Researcher: The target is an acylphosphatase from Eubacteriales, and the binder is a nanobody. Both chains are numbered straight through from their first residue, not by an antibody scheme.
Target sequence: MPRYRMVVHGRVQGVGFRWTCLQNAKKNGLTGWVRNRADGAVELEAQGPDEAVAAFSAGIRRGNGYSFIDHIEMRSVAEKPSESAFHVLY
Starting nanobody: QVQLVESGGGLVQAGGSLRLSCAASGFSISSYFMYWYRQAPGKEREWVAAISESGGFKEYADSVKGRFTISRDNAKNTVYLQMNSLKPEDTAVYYCYVLIDGSYWGQGTQVTVSA

This is the structural model for those sequences.
């Protein structure tokens, strides 16, 4: 199962963006987590089929009307086979 | 020295095709996601496509999905953008991008699509 680390830069904290990530992950059947970074970015891991991850990424890029994405950094990471949900971490 | 050099741009009629290349040196692209961006005159730079280290994951901006294909040849240390069904609104300078220890951009290649 593919898994990716994503770091989302822009106006993405304090604007409901982590909730948007959670809703998009649920919609696409992804597992993983999302959290705020100290530098103002939001970082996440998303696990699922590549087409589902692409749909998730498209959904968070469309946003919620309050967030603004400048760019997204991505890299592949090791699968977590027993993961069953997508969580907001603090 | 990390360097990205784009080529393959030019003038093409609407409906036509072009293939862009991004030759990388100073690092191995096999370890990194690689990206294409573009910037039209008077507009902000916009993301176009991304490809994973192995090429197994590809993602496209909605405006180019179904018409553009990103690919890579890690043995040649080169990334490609196949652009089909070109439209005048695809006219822009196209940039290759990678994030390593910082952001690295190529100098860009001009694509002009005439009606």
């Amino acid at each position: 199962m593919p898994r990716y680390r994503m770091v989302v830069h822009g106006r993405v904290q304090g604007v409901g963006f982590r909730w948007t990530c959670l809703q998009n992950a649920k919609k696409n059947g992804l597992t993983g987590w999302v959290r705020n970074r100290a530098d103002g970015a939001v970082e996440l891991e998303a696990q699922g089929p590549d087409e589902a991850v692409a749909a998730f990424s498209a959904g968070i890029r469309r946003g919620n009307g309050y967030s603004f994405i400048d760019h997204i950094e991505m890299r592949s990471v090791a699968e977590k086979p027993s993961e069953s949900a997508f969580h907001v971490l603090y | 020295q990390v360097q990205l050099v784009e080529s393959g741009g030019g003038l093409v009629q609407a409906g036509g095709s072009l293939r862009l290349s991004c030759a990388a040196s100073g690092f191995s692209i096999s370890s990194y996601f690689m990206y294409w961006y573009r910037q039209a005159p008077g507009k902000e730079r916009e993301w176009v496509a991304a490809i994973s280290e192995s090429g197994g994951f590809k993602e496209y901006a909605d405006s180019v999905k179904g018409r553009f294909t990103i690919s890579r040849d890690n043995a040649k240390n080169t990334v490609y953008l196949q652009m089909n069904s070109l439209k005048p609104e695809d006219t822009a300078v196209y940039y290759c991008y990678v994030l390593i220890d910082g952001s690295y951009w190529g100098q860009g290649t001009q694509v002009t699509v005439s009606a």
Every structure and every binding result we discuss is computed, and none has been measured. The first variant carries two mutations, F33Y in CDR1 and L99P in CDR3. In the starting design, F33 packs against the target's Y4, M74 and R75, while L99 rests on the target's E73. What happens when both change?

Modeller: Predicted binding is far weaker, so the starting design stays the current lead. The model finds no reliable placement for Y33 or P99, so no new contacts can be read with confidence. Tyrosine adds a polar hydroxyl to a side chain that sits largely on nonpolar surface, and proline stiffens the loop. Either could be responsible, and this variant can't separate them.

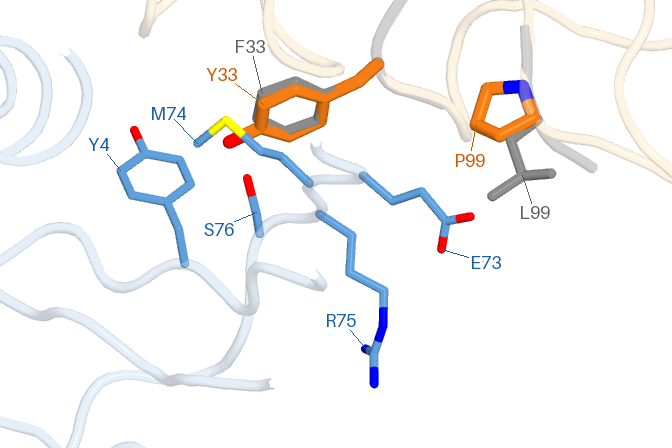
Close-up of F33Y and L99P laid onto the earlier design's pose, with the old side chains in gray, the new ones in orange and the target's Y4, E73, M74, R75 and S76 in blue. In every panel, a dashed line is a polar contact in that particular model; the discussion ignores those that don't recur across predictions.

Researcher: Take position 33 alone, then. F33W keeps an aromatic ring in CDR1 but makes it larger. The phenylalanine it replaces lies on the target's Y4, M74 and R75. Does the extra size help?

Modeller: No. F33W comes out far behind in the prediction, and the starting design remains the current lead. W33 has no trustworthy position in the model, so its contacts are unknown. The likely reason is size: tryptophan may simply be too bulky for the space that phenylalanine fills.

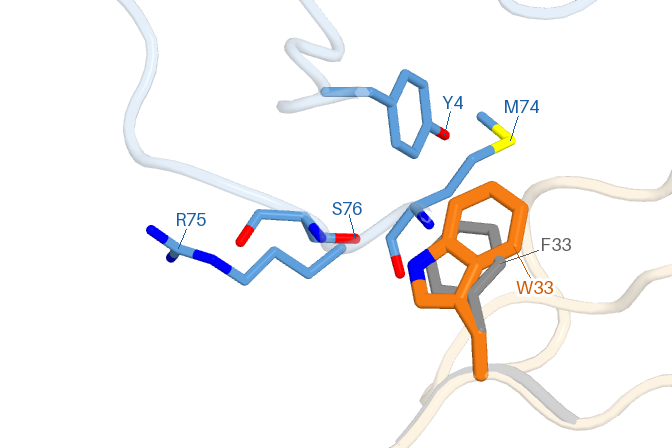
Close-up of F33W laid onto the earlier design's pose, with the target's Y4, M74, R75 and S76.

Researcher: Now CDR3. Y97K swaps a neutral aromatic side chain for a long, positively charged one. In the current lead, Y97 makes no steady contact with the target. How does the lysine do?

Modeller: Y97K is predicted to diminish binding, by a plain margin rather than a large one. The current lead doesn't change. K97 just grazes the target's H71. Histidine offers no negative charge for lysine to pair with, which may be part of the reason, but so slight a contact can't account for much.

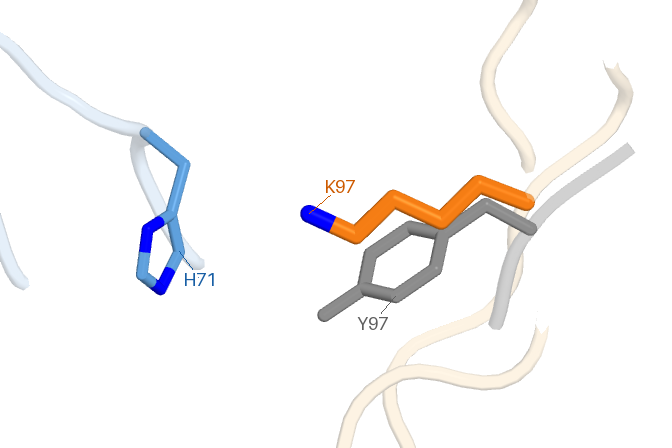
Close-up of Y97K, with the target's H71.

Researcher: Back to CDR1 with F33Y, this time without any change at position 99. It differs from phenylalanine by a single hydroxyl group, at a spot where F33 packs on the target's Y4, M74 and R75. Is that small difference tolerated?

Modeller: Predicted binding is far weaker here too, and the current lead stands. So F33Y is damaging in the model without any help from L99P. Again Y33 can't be placed with confidence. Since the ring is kept, the added polar group is the natural suspect, though that is an inference.

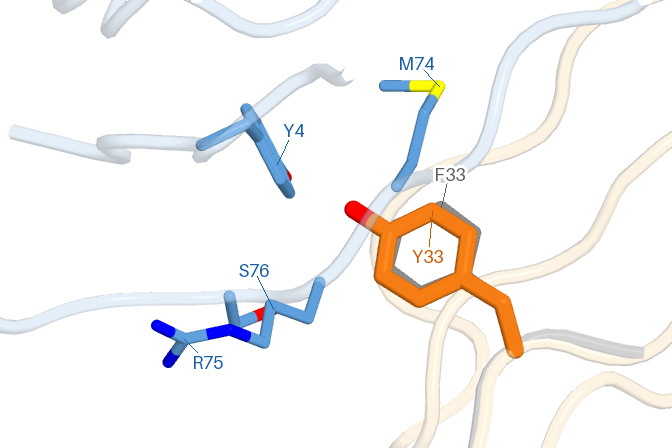
Close-up of F33Y laid onto the earlier design's pose, with the target's Y4, M74, R75 and S76.

Researcher: The next variant pairs F57W in CDR2 with L99M in CDR3. F57 packs on the target's Y4, D50, V53, A54 and M74, so it touches both a helix and the neighbouring strands. L99 still sits on the target's E73. Both replacements are largely nonpolar. What does the model make of them?

Modeller: The pair comes out far behind in the prediction, and the current lead is kept. Neither W57 nor M99 settles into a dependable position. Tryptophan may be too large for the groove F57 occupies, but with L99M present as well, the blame can't be assigned.

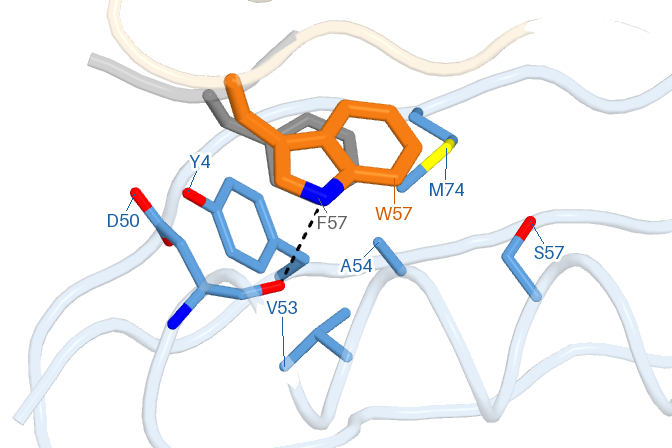
Close-up of F57W, with the target's Y4, D50, V53, A54, S57 and M74.

Researcher: Consider L99W by itself. This leucine in CDR3 packs on the target's E73, and the mutation puts a much larger aromatic side chain in its place. Which way does it go?

Modeller: Predicted binding is stronger, and L99W becomes part of the current lead. W99 packs on the same target residue, E73, as leucine did. Tryptophan has more surface to lay against it, which may help, but the contacts themselves look too similar to explain the gain.

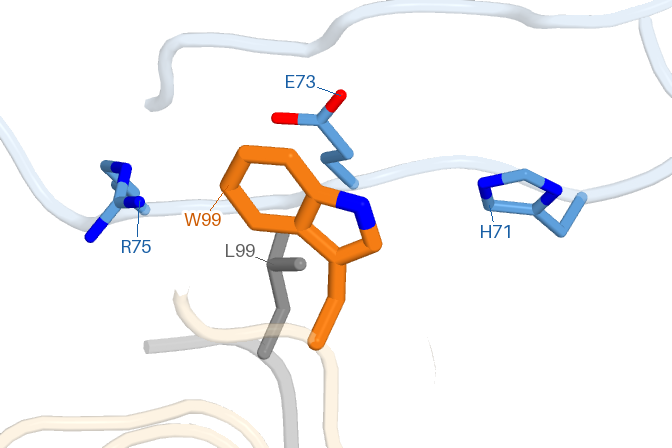
Close-up of L99W, with the target's H71, E73 and R75.

Researcher: With W99 in place, the next variant combines F33D in CDR1 with G56H in CDR2. F33 still packs on the target's Y4, M74 and R75, and G56 lies just within reach of the target's D50. What do an acid at 33 and a histidine at 56 do?

Modeller: Together they are predicted to diminish binding greatly, so the current lead keeps F33 and G56. The binder also takes up a different pose. D33 now packs on the target's W19 and hydrogen-bonds to it, while H56 holds no steady contact. A charged aspartate is a poor substitute for a nonpolar ring over Y4 and M74, which may be why the original arrangement is lost. The share due to G56H is unknown.

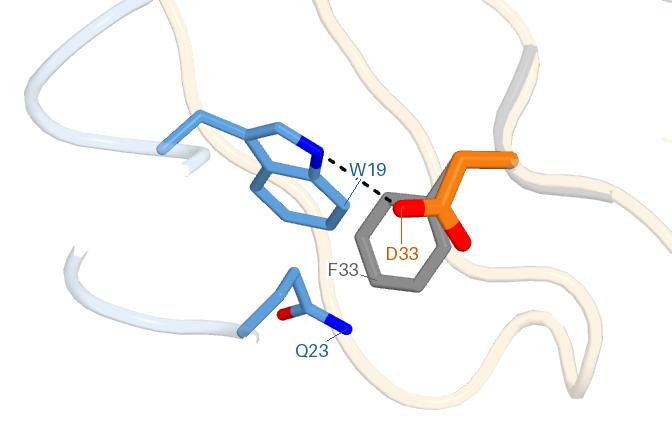
Close-up of F33D, with the old binder laid onto the new pose and the target's W19 and Q23.

Researcher: Now two tyrosines lose their hydroxyls at once: Y35F in CDR1 and Y97F in CDR3. In the current lead, the side chain of Y35 hydrogen-bonds to the target's backbone at I72 and M74, and Y97 lightly touches the target's H71. Does removing both hydroxyls matter?

Modeller: Hardly, according to the model: predicted binding is about the same, and the current lead is retained. F35 can no longer make those hydrogen bonds and packs on M74 instead, while F97 packs on H71. Elsewhere, the binder's E44 comes to rest on the target's F68. The new packing may roughly offset the lost hydrogen bonds, but the two mutations aren't tested apart.

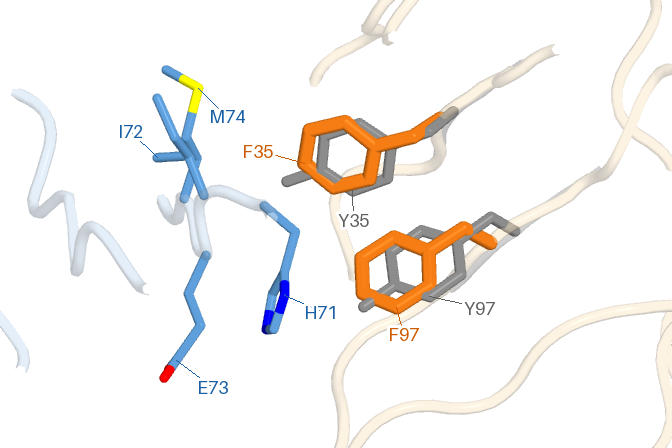
Close-up of Y35F and Y97F, with the target's H71, I72, E73 and M74.

Researcher: E53T changes an acid in CDR2 to a shorter, uncharged side chain that can still hydrogen-bond. E53 bonds to the target's S76, through both the backbone and the side chain of that serine. Can threonine take over?

Modeller: It seems not. E53T comes out far behind in the prediction, and the current lead keeps its glutamate. T53 isn't placed with any certainty. Threonine is shorter and has no charge, so it probably can't reproduce glutamate's hold on S76.

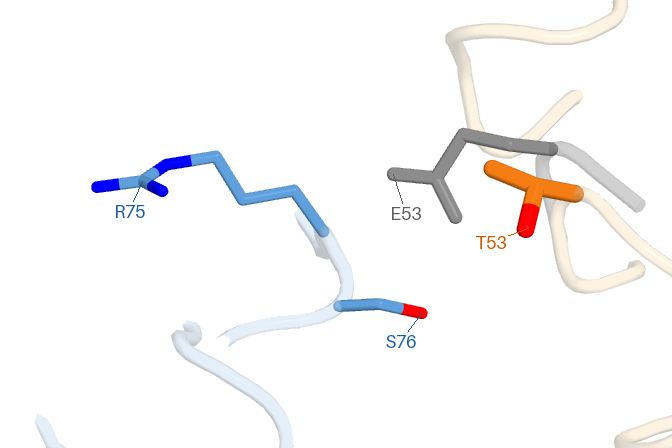
Close-up of E53T, with the target's R75 and S76.

Researcher: F33A strips position 33 down to a methyl group. The phenylalanine there covers the target's Y4, M74 and R75. What is the effect of removing nearly all of that side chain?

Modeller: Predicted binding is far weaker, and the current lead is unchanged. The model is unsure where A33 ends up. Alanine is nonpolar but small, so it likely leaves most of the phenylalanine's contact surface empty.

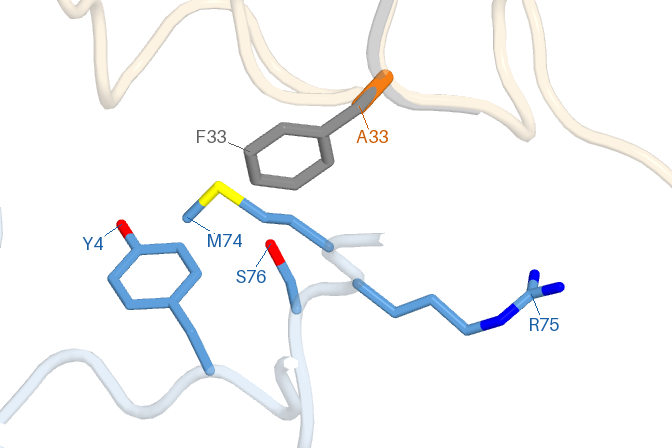
Close-up of F33A laid onto the earlier design's pose, with the target's Y4, M74, R75 and S76.

Researcher: The next variant joins F57L in CDR2 to Y97K in CDR3. F57 packs on the target's Y4, D50, V53, A54 and M74, and Y97 only brushes the target's H71. Y97K was weaker on the starting design, but W99 is now present and position 57 changes too. Where does this land?

Modeller: It is predicted to boost binding, and both mutations enter the current lead. L57 keeps its packing on Y4, D50, V53 and A54 but lets go of M74, which the binder's E59 now packs on. K97 has no steady contact. There are costs: Y35 loses its hydrogen bond to the backbone of I72, and the binder's K65 sits near the target's R62, a like charge. Leucine may suit this nonpolar patch by being smaller while still filling it. Y97K's own effect on this background is untested, so the credit stays with the pair.

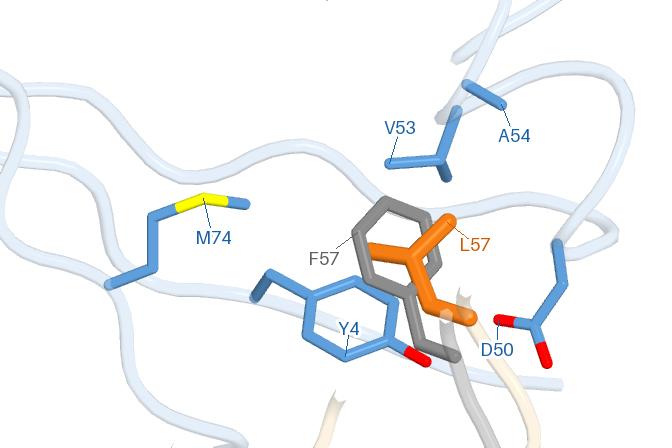
Close-up of F57L, with the target's Y4, D50, V53, A54 and M74.

Researcher: Two CDR1 positions change together next, F33L and Y35I. F33 packs on the target's Y4, M74 and R75. The side chain of Y35 hydrogen-bonds to the backbone of M74. Can two aliphatic side chains replace two aromatic ones?

Modeller: Not in this model. The pair comes out far behind in the prediction, so the current lead stays as it is. Neither L33 nor I35 has a position worth trusting. Leucine lacks the aromatic ring, and isoleucine can't form a side-chain hydrogen bond. Either loss could matter, and the variant doesn't say which does.

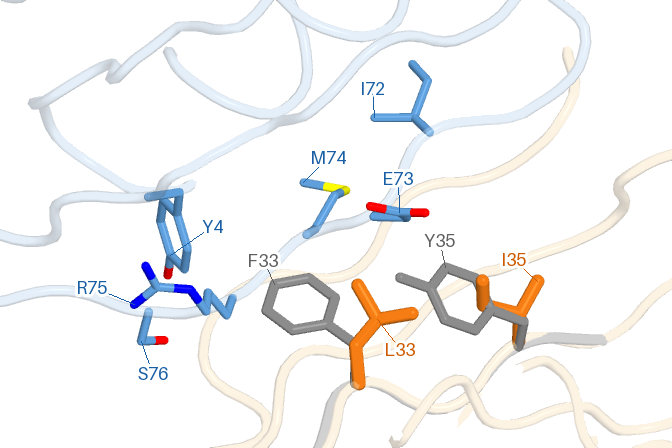
Close-up of F33L and Y35I laid onto the earlier design's pose, with the target's Y4, I72, E73, M74, R75 and S76.

Researcher: S52I replaces a small polar residue in CDR2 with a bulkier nonpolar one. S52 has only a marginal contact with the target's Y4. Is there room for more side chain?

Modeller: Apparently little. Predicted binding is far weaker, and the current lead keeps S52. I52 can't be located reliably. The added bulk may crowd its surroundings, though serine's slight contact with Y4 doesn't explain so large a drop.

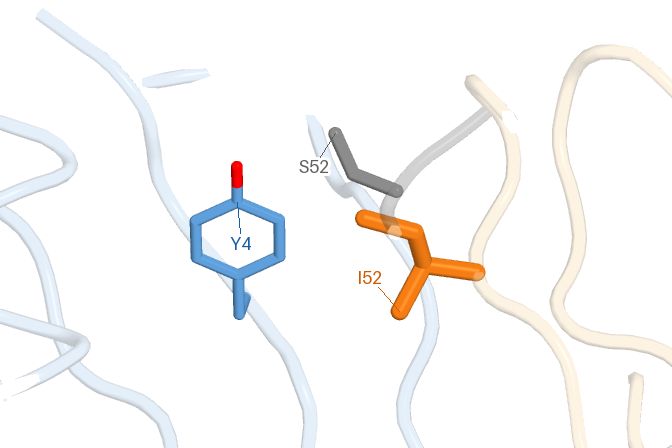
Close-up of S52I, with the target's Y4.

Researcher: What about a polar replacement at 52, combined with a change at 33? This variant has F33L and S52N. As before, F33 packs on the target's Y4, M74 and R75, and S52 is at the edge of Y4.

Modeller: The combination is predicted to diminish binding greatly, and the current lead carries on without it. L33 and N52 both lack a clear placement. Leucine's missing ring and asparagine's greater size are each plausible causes, and nothing here separates them.

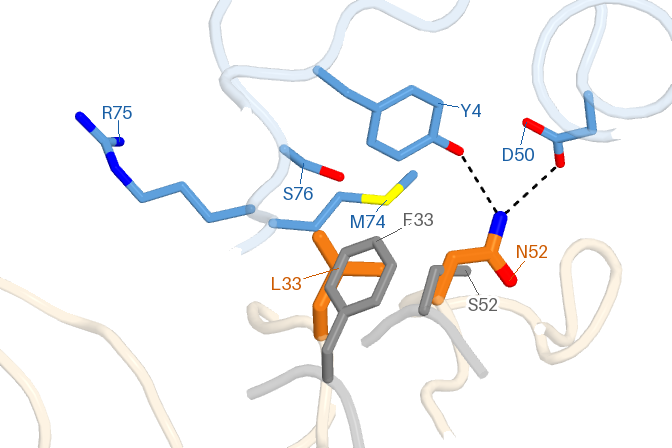
Close-up of F33L and S52N, with the target's Y4, D50, M74, R75 and S76.

Researcher: Then test an aliphatic side chain at 33 on its own. F33I stays nonpolar and fairly large, but has no ring to set against the target's Y4, M74 and R75. Is being nonpolar enough?

Modeller: It isn't enough here: F33I comes out far behind in the prediction, and the current lead retains F33. I33 has no dependable pose. With its nonpolar character preserved, the missing aromatic ring is the likeliest explanation.

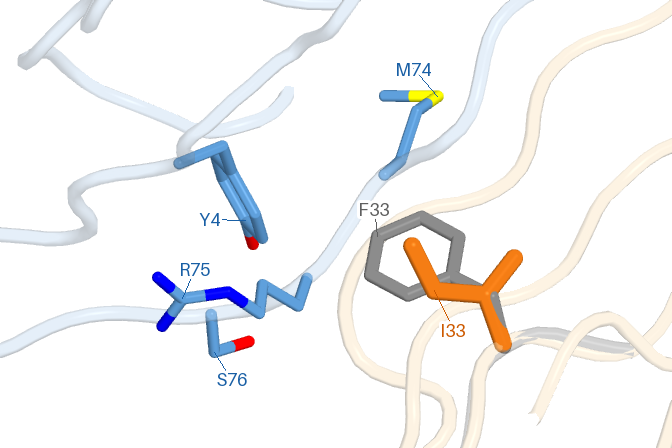
Close-up of F33I laid onto the earlier design's pose, with the target's Y4, M74, R75 and S76.

Researcher: Return to CDR3 with W99I. In the current lead, W99 both packs on the target's E73 and hydrogen-bonds to it. Isoleucine can pack but can't make that bond through its side chain. Does the exchange cost anything?

Modeller: Predicted binding is stronger, so I99 replaces W99 in the current lead. I99 still packs on E73, and the hydrogen bond is gone. That bond is evidently not essential in the model, but the contacts don't show why isoleucine does better.

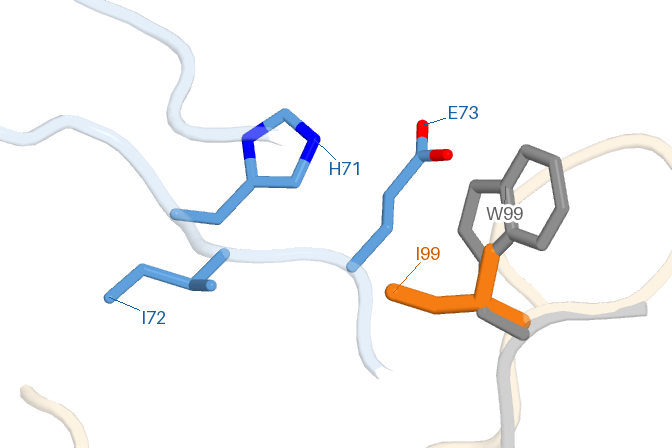
Close-up of W99I, with the target's H71, I72 and E73.

Researcher: L57A shortens the CDR2 side chain that packs on the target's Y4, D50, V53 and A54. Would a smaller nonpolar residue still serve?

Modeller: No. Predicted binding is far weaker, and the current lead holds on to L57. A57 isn't confidently placed. Alanine is probably too small to fill the space between the helix and Y4.

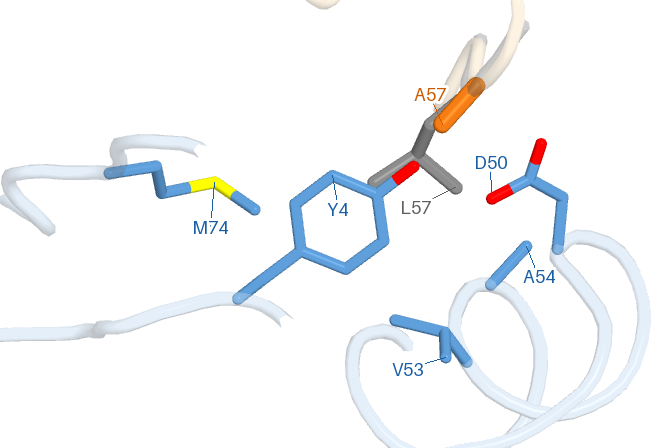
Close-up of L57A laid onto the earlier design's pose, with the target's Y4, D50, V53, A54 and M74.

Researcher: Which design is the overall best, then, and how does it compare with the start?

Modeller: It is the current lead as it now stands, the starting nanobody with F57L, Y97K and L99I. Its predicted binding is far stronger than the start's.
Final design: QVQLVESGGGLVQAGGSLRLSCAASGFSISSYFMYWYRQAPGKEREWVAAISESGGLKEYADSVKGRFTISRDNAKNTVYLQMNSLKPEDTAVYYCKVIIDGSYWGQGTQVTVSA

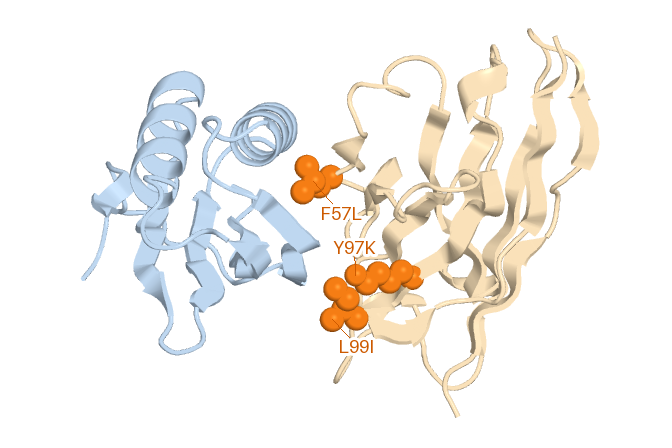
The whole final complex, with the target in pale blue, the binder in pale orange and the side chains that differ from the start as orange spheres.

Researcher: What does this target want from a binder, as far as the predictions go?

Modeller: They favor a nonpolar core with polar contacts around it. At position 33, over Y4, M74 and R75, they favor phenylalanine specifically. Tyrosine, tryptophan, alanine and isoleucine each fail there alone, and leucine and aspartate fail in combinations. So avoid added polarity, extra bulk or a lost ring.

At 57, facing Y4 and the helix residues D50, V53 and A54, a mid-sized nonpolar side chain looks best. Leucine does well, though it arrived with Y97K. Alanine is too little, and tryptophan is doubtful because it was tried only alongside L99M.

At 99, against E73, isoleucine is favored over tryptophan, and tryptophan over leucine. Proline and methionine appear only in poor pairs, so their own effects are open.

Around that core, keep glutamate at 53 for S76 and a small serine at 52. Tyrosine at 35 bonds to the backbone of M74, but phenylalanine may serve as well, since it broke even when paired with Y97F. Position 97 touches little, and lysine's value there seems to depend on the rest of the design.

The final model also has E59 hydrogen-bonding to S57, D62 in a salt bridge with R62, and W47 packing on R61. None of those three was varied, so keeping them is a sensible default rather than a tested lesson. With R61 and R62 on this face, acids are a natural fit nearby, while another positive charge, like K65 beside R62, is better avoided.